Student: The target is the hydrogenase maturation factor HypA from Halobacteria.

Target sequence: MHELSIASRLVDRALSAADEHDADDVEALAIDVGRAAHVNPDQLQFCLETAVDETIAADATIDIETVSPRARCDCGWDGEPDRLEETIAYAPDVRCPDCGKRAELVAGRECRLRSIEIPDANATEASS

Starting minibinder: QGLSFSEMKELLGKLLRKAKKKAKNPEDEEFIRIMFEILKGEEDSYEIFEYIFDRVFEIMKRA

Backbone model:
Amino acid sequence: MHELSIASRLVDRALSAADEHDADDVEALAIDVGRAAHVNPDQLQFCLETAVDETIAADATIDIETVSPRARCDCGWDGEPDRLEETIAYAPDVRCPDCGKRAELVAGRECRLRSIEIPDANATEASS
Amino acid sequence: QGLSFSEMKELLGKLLRKAKKKAKNPEDEEFIRIMFEILKGEEDSYEIFEYIFDRVFEIMKRA
């Protein structure tokens, strides 16, 4: 039920953003999926389509894009890890290229709402 | 953090209604009917709800 819970939260964010702009229709949702989030994009799409049903976003186009991971080391290194997909478990073993110690993944584990589009002439971005 | 049983039942209800519109064979239609009856029942569990989700996803994927 991981993808269904994520989809429900993202749609709640989208509806809240639409309400902040006094919109009564949502035309599109732009979704970022981290490569390290362990989320099935096909299932997430399906869950989003379900969660928007019977809301002002029911007919919205849903656009899902993947997001590159980012890691940080205590030594000061900060960058994109090279070997994320080699991790077998949900806790990736990321190594710092500068010092060789374990680095911490600081982005790419999340799914977030990047923006919504509403019928006015301008697209609206949401922050989560 | 996760969905409550009530929230899950609401979302699964939406899912089953969507699947009912797409289902074209009697076996899938009967499965959907039975799942609605289970959601109306008193026994709530994430195992049952996960089963419903997985099976309805299969129906929707092949429809």

Tutor: Nothing here is measured in a lab: the structures and the effect of each change are computed predictions.

Student: Is L12W/F49I likely to strengthen binding?

Tutor: No, it probably weakens it. Binder L12 in helix 1 and F49 in helix 3 both graze the target's M1. The variant has no reliable modelled placement on the target, so its contacts can't be read. Tryptophan may be too bulky here, but either change could be responsible. The starting design remains the parent.

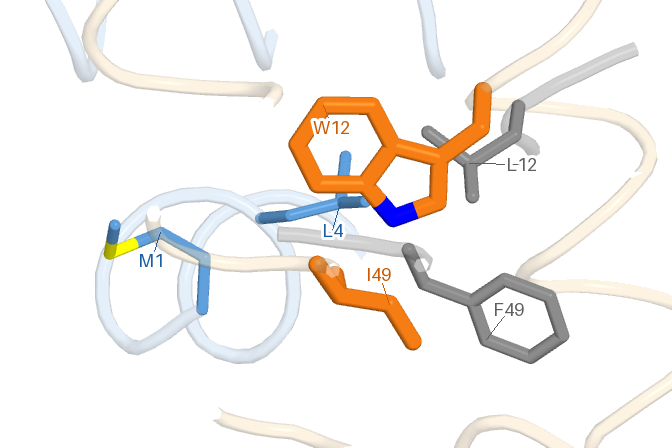
L12W/F49I near target M1 and L4, with old side chains in gray, new ones in orange and target residues in blue. Throughout, dashed lines are the polar contacts of just the one model drawn; the text goes by what most predictions agree on, which may be fewer bonds.

Student: How would binding shift if the binder took on L11F?

Tutor: It would probably not shift. In helix 1, L11 rests against target L4 and A51, and the larger ring also reaches C47 and T50. However, binder K14 loses its hydrogen bond to the backbone of target D53, and binder E50 stops packing against target M1. Gains and losses may cancel, and the parent stays.

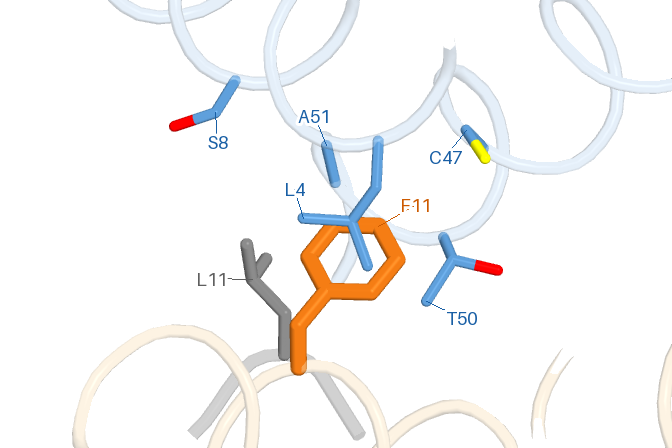
L11F with target L4, S8, C47, T50 and A51.

Student: Can the L11F/M35L variant out-bind the parent?

Tutor: Yes, by a large predicted margin. F11 makes the same contacts as before, with the same losses nearby. Now, though, binder F49 also packs against target M1, binder F53 against target L4, and binder V56 against target F46.

Position 35, in helix 2, has no lasting target contact with either side chain. Since L11F alone ties, M35L matters in this pairing, perhaps by adjusting how the binder's helices sit together. This variant becomes the parent.

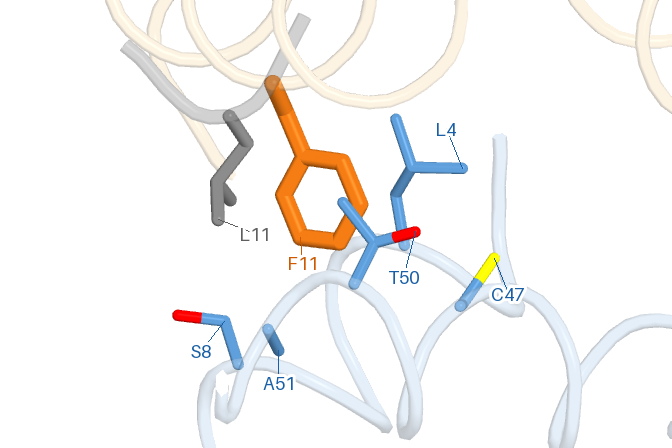
The L11F change of L11F/M35L, with target L4, S8, C47, T50 and A51.

Student: Does F57Y weaken the interaction?

Tutor: Yes, it is predicted to. F57, in helix 3, lies against target D42, Q43 and F46. Tyrosine keeps Q43 and F46 but loses D42. The added hydroxyl may be awkward to accommodate in this parent, so F57 stays.

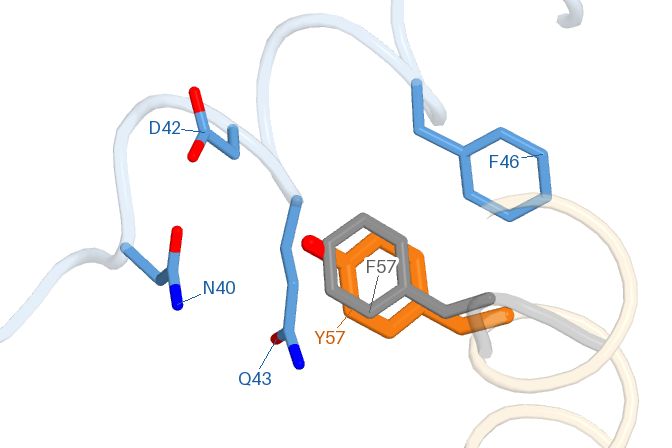
F57Y with target N40, D42, Q43 and F46.

Student: Is L12V likely to strengthen binding?

Tutor: No, it probably weakens it. In this parent, L12 packs against target M1 and L4. Valine holds neither steadily, and binder F53 also loses target L4. The shorter side chain seems unable to reach this hydrophobic patch, and L12 is kept.

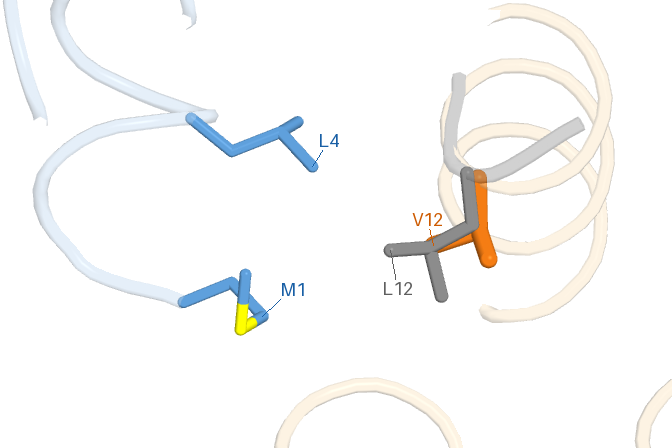
L12V with target M1 and L4.

Student: What would L12F/E50D do to binding?

Tutor: It would likely weaken it. F12 still meets target M1 and L4. In helix 3, where E50 only brushes target M1, D50 packs against it and hydrogen-bonds to its backbone. Binder M8 gains target L4, but binder F53 loses it, and binder L3 loses target S5. The new contacts may come at the cost of the surrounding fit, though neither change can be singled out. Both are dropped.

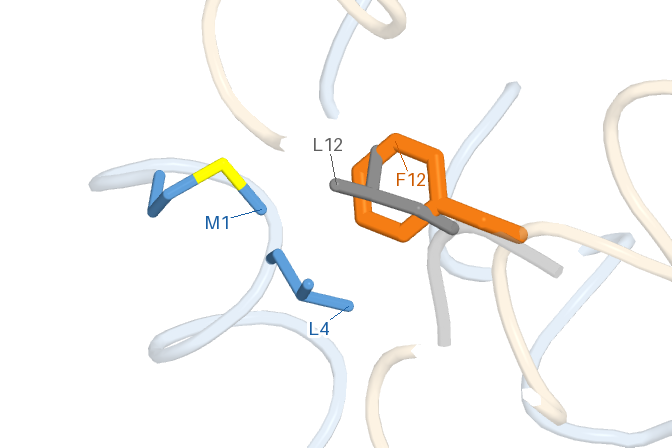
The L12F change of L12F/E50D, with target M1 and L4.

Student: Can the F53L variant out-bind the parent?

Tutor: No, it is predicted to fall short. F53, in helix 3, spans target L4, Q43, F46 and C47, and leucine keeps all but Q43. Binder K18 trades its packing on target T50 for a hydrogen bond to the backbone of target E49. Binder D54 gains a hydrogen bond to target Q43, and binder M8 reaches target L4. These gains apparently don't compensate, and F53 stays.

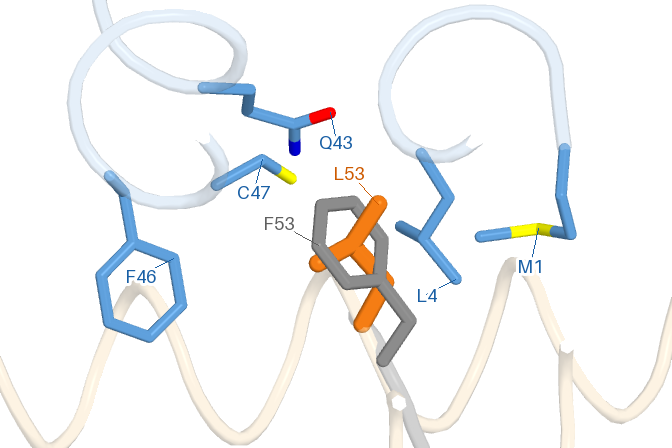
F53L with target M1, L4, Q43, F46 and C47.

Student: Does F53M weaken the interaction?

Tutor: No, the predicted interaction is essentially unaffected. Methionine touches target M1 and L4, giving up Q43, F46 and C47. Binder L15 picks up target C47, binder K18 picks up target F46, and binder K22 forms a salt bridge with target E49, while binder F57 loses target D42. A flexible side chain may let its neighbours compensate in a way that branched leucine doesn't. The parent is unchanged.

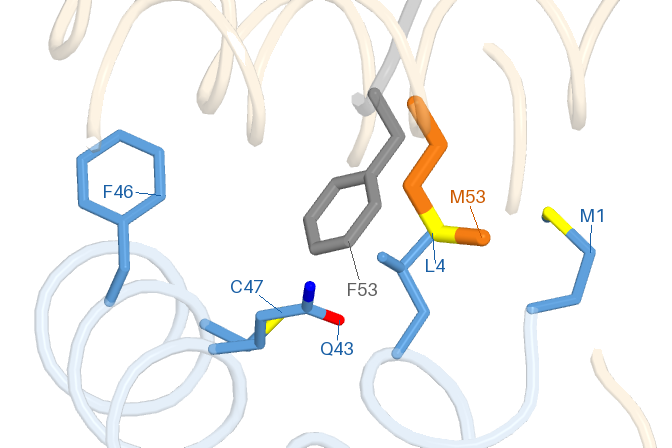
F53M with target M1, L4, Q43, F46 and C47.

Student: Is K18E likely to strengthen binding?

Tutor: No, it probably weakens it. K18, in helix 1, lies along target T50 and forms a salt bridge with target D53. Glutamate makes no stable contact. Its negative charge is presumably unwelcome near the target's acidic E49 and D53, so lysine stays.

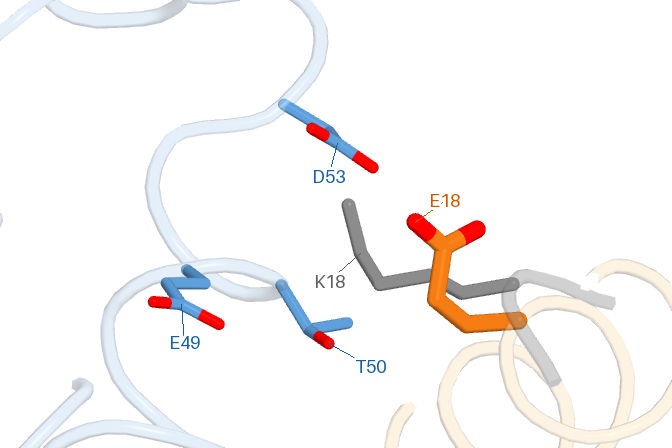
K18E with target E49, T50 and D53.

Student: How would binding shift with F11L, which restores the original residue?

Tutor: It would likely weaken greatly. The ring covers target L4, C47, T50 and A51, whereas leucine reaches only L4, and binder F53 loses target F46 as well. With L35 present, the ring appears essential, so the earlier gain seems to need both changes. F11 is kept.

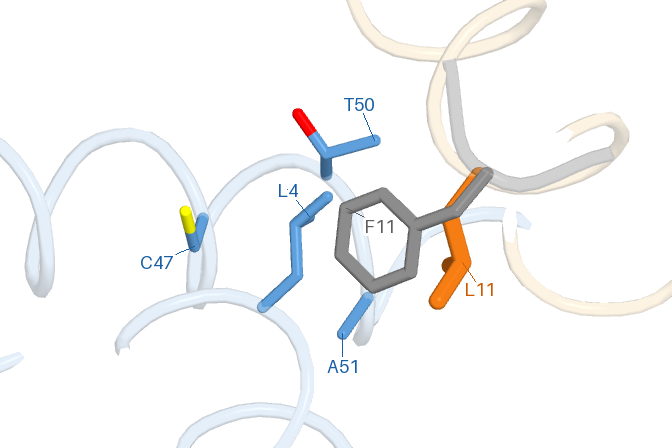
F11L with target L4, C47, T50 and A51.

Student: Can the L3V/E50D variant out-bind the parent?

Tutor: No, it is expected to fall far short. L3, in a loop near the binder's N-terminus, packs against target L4 and S5, and valine keeps only S5. Binder F53 also loses target L4, while D50 again hydrogen-bonds to the backbone of target M1. Uncovering L4 is a plausible cause, but E50D appears in both this variant and an earlier weaker one, so the blame can't be divided. Neither change is kept.

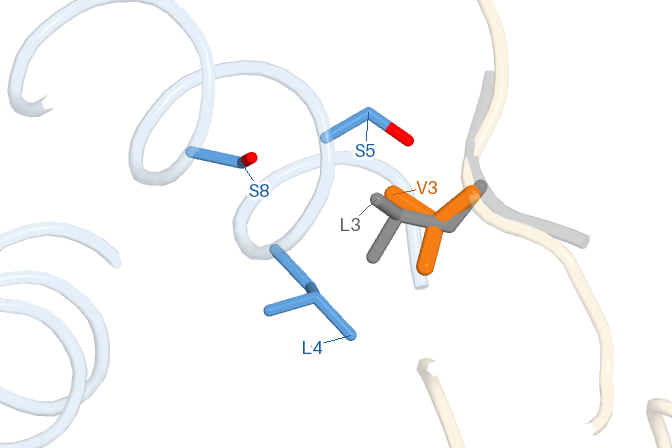
The L3V change of L3V/E50D, with target L4, S5 and S8.

Student: Does F57L weaken the interaction?

Tutor: Yes, severely, in the prediction. Leucine keeps target Q43 and F46 but loses D42. The damage also spreads: binder F53 loses target Q43 and F46, and binder L3 loses target S5. A broad aromatic ring at 57 may help seat helix 3 as a whole, and F57 remains.

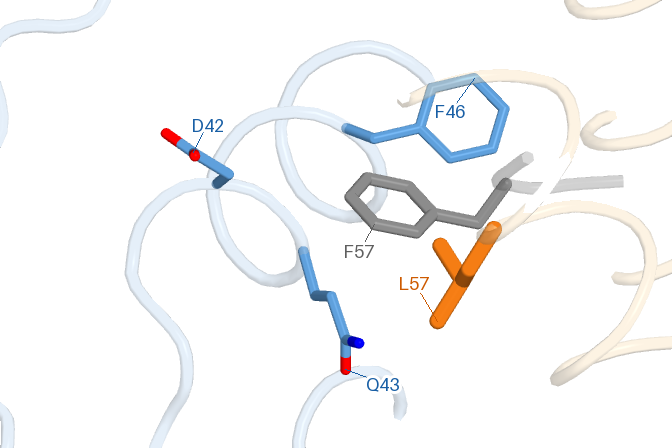
F57L with target D42, Q43 and F46.

Student: Is L15V likely to strengthen binding?

Tutor: No, it probably weakens it. Both side chains touch target F46 and T50 from helix 1, but the neighbours shift. Binder K18 loses target T50, binder F53 loses target L4, and binder V56 loses target F46. In return, binder L3 reaches target S8 and K18 bonds to the backbone of target E49. Valine is shorter and less suited to a helix, which may disturb the fit. L15 stays.

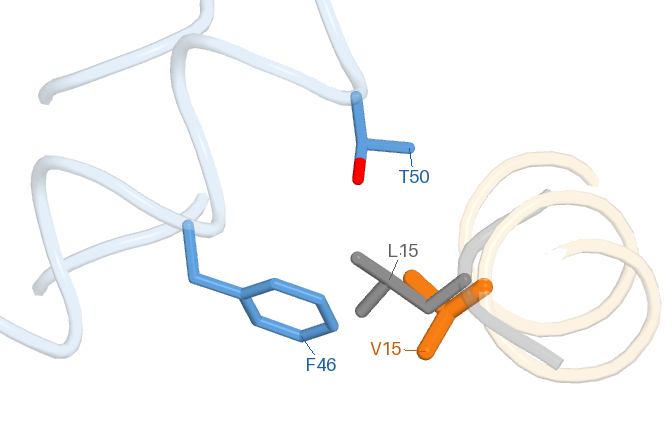
L15V with target F46 and T50.

Student: How would binding shift if the binder took on K14R?

Tutor: It would probably strengthen. K14, in helix 1, makes only glancing contact with target T50. Arginine packs against T50 and hydrogen-bonds to its backbone. Its longer reach and flat, donor-rich tip likely suit an exposed carbonyl near the end of a target helix. This variant becomes the parent.

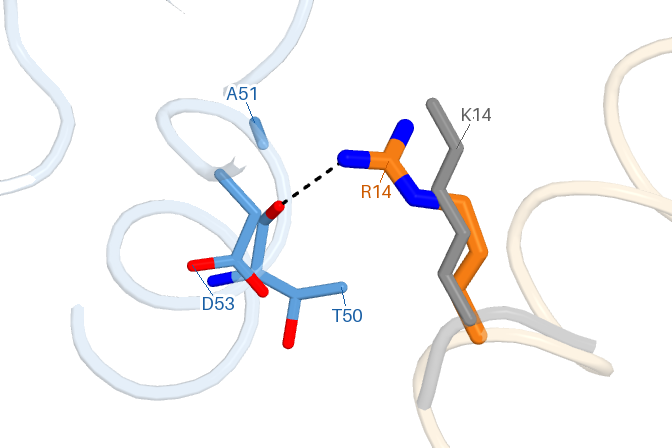
K14R with target T50, A51 and D53.

Student: Can the M60A variant out-bind the parent?

Tutor: Yes, it is predicted to. Position 60, late in helix 3, touches target F46 as either methionine or alanine, so the contacts don't explain the gain. Perhaps a small, helix-favouring residue sits against the ring with less crowding. M60A is carried into the parent.

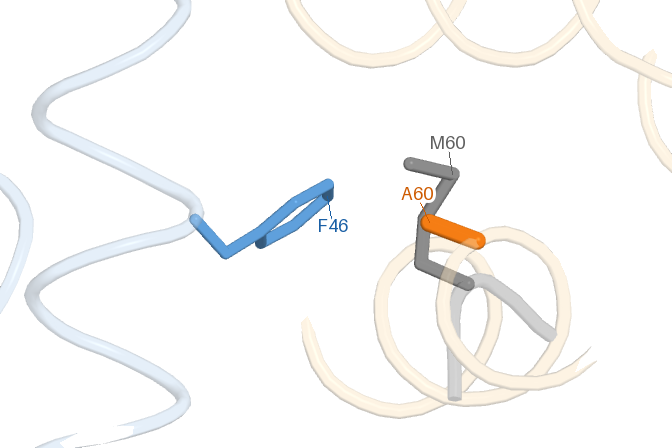
M60A with target F46.

Student: Does K18R/F57Y weaken the interaction?

Tutor: No, the modelled interaction is essentially unaffected. In this parent, K18 hydrogen-bonds to the backbone of target E49, and arginine packs against E49 instead. It keeps the contact with target T50 and the salt bridge to target D53. Y57 meets target D42, Q43 and F46, just as F57 does. The changes could each be neutral or could cancel, and neither is adopted.

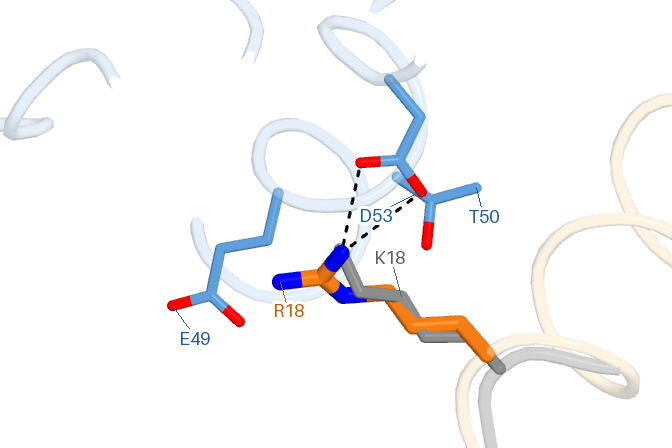
The K18R change of K18R/F57Y, with target E49, T50 and D53.

Student: Is K18R alone likely to strengthen binding?

Tutor: No, it is probably neutral. Arginine again swaps the hydrogen bond to target E49 for packing, while holding target T50 and D53. Given the result with glutamate, a long, positively charged side chain seems to be what counts. K18 stays.

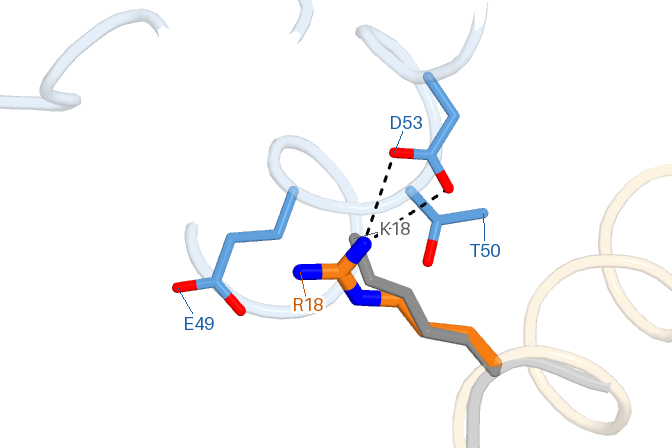
K18R with target E49, T50 and D53.

Student: How would binding shift with F57Y alone on this parent?

Tutor: It would probably not shift. Tyrosine keeps target D42, Q43 and F46, whereas in the earlier parent it loses D42 and fares worse. K14R and M60A separate those parents, so tolerance of the hydroxyl seems to depend on the rest of the binder. F57 is retained.

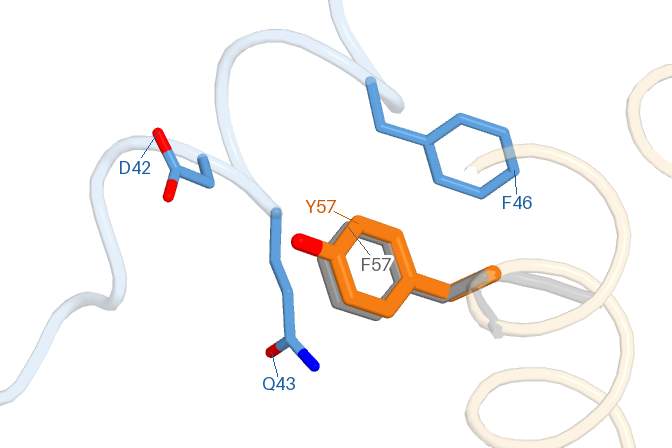
F57Y with target D42, Q43 and F46.

Student: Which design is best overall?

Tutor: The one carrying L11F/K14R/M35L/M60A. It is predicted to bind far better than the start, with a confidently modelled interface.

Final sequence: QGLSFSEMKEFLGRLLRKAKKKAKNPEDEEFIRILFEILKGEEDSYEIFEYIFDRVFEIAKRA

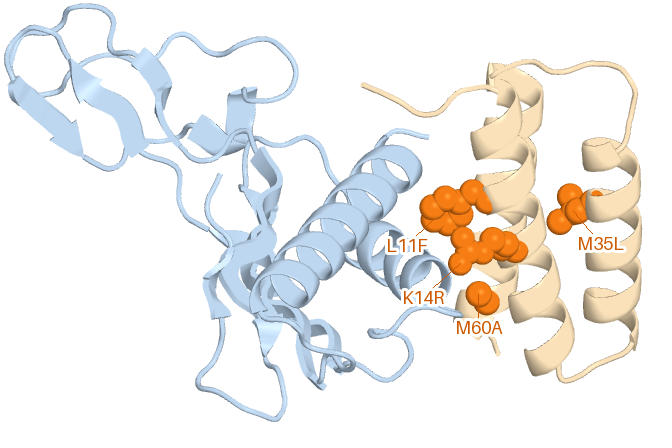
The final complex, with the target in pale blue, the binder in pale orange and side chains that differ from the start as orange spheres.

Student: What does this target want from a binder?

Tutor: The predictions favor hydrophobic cover from binder helices 1 and 3 over the target's M1, L4, F46, C47, T50 and A51. They favor phenylalanine at binder position 11, paired with leucine at 35 away from the interface. Position 57 wants an aromatic ring against target D42, Q43 and F46, with phenylalanine more dependable than tyrosine, and 53 suits phenylalanine or methionine. Leucine does best at 12 and 15, and is worth keeping at 3. Beside target F46, alanine at 60 is preferred to methionine.

Along the target's E49, T50 and D53, the predictions favor positive side chains: arginine at binder 14 for backbone hydrogen bonds, and lysine or arginine at 18 for the salt bridge.

They disfavor a negative charge at 18, valine at 12 or 15, and leucine at 11, 53 or 57. Larger rings at 12, isoleucine at 49, valine at 3 and aspartate at 50 appear only in weaker pairs, so each is suspect rather than ruled out.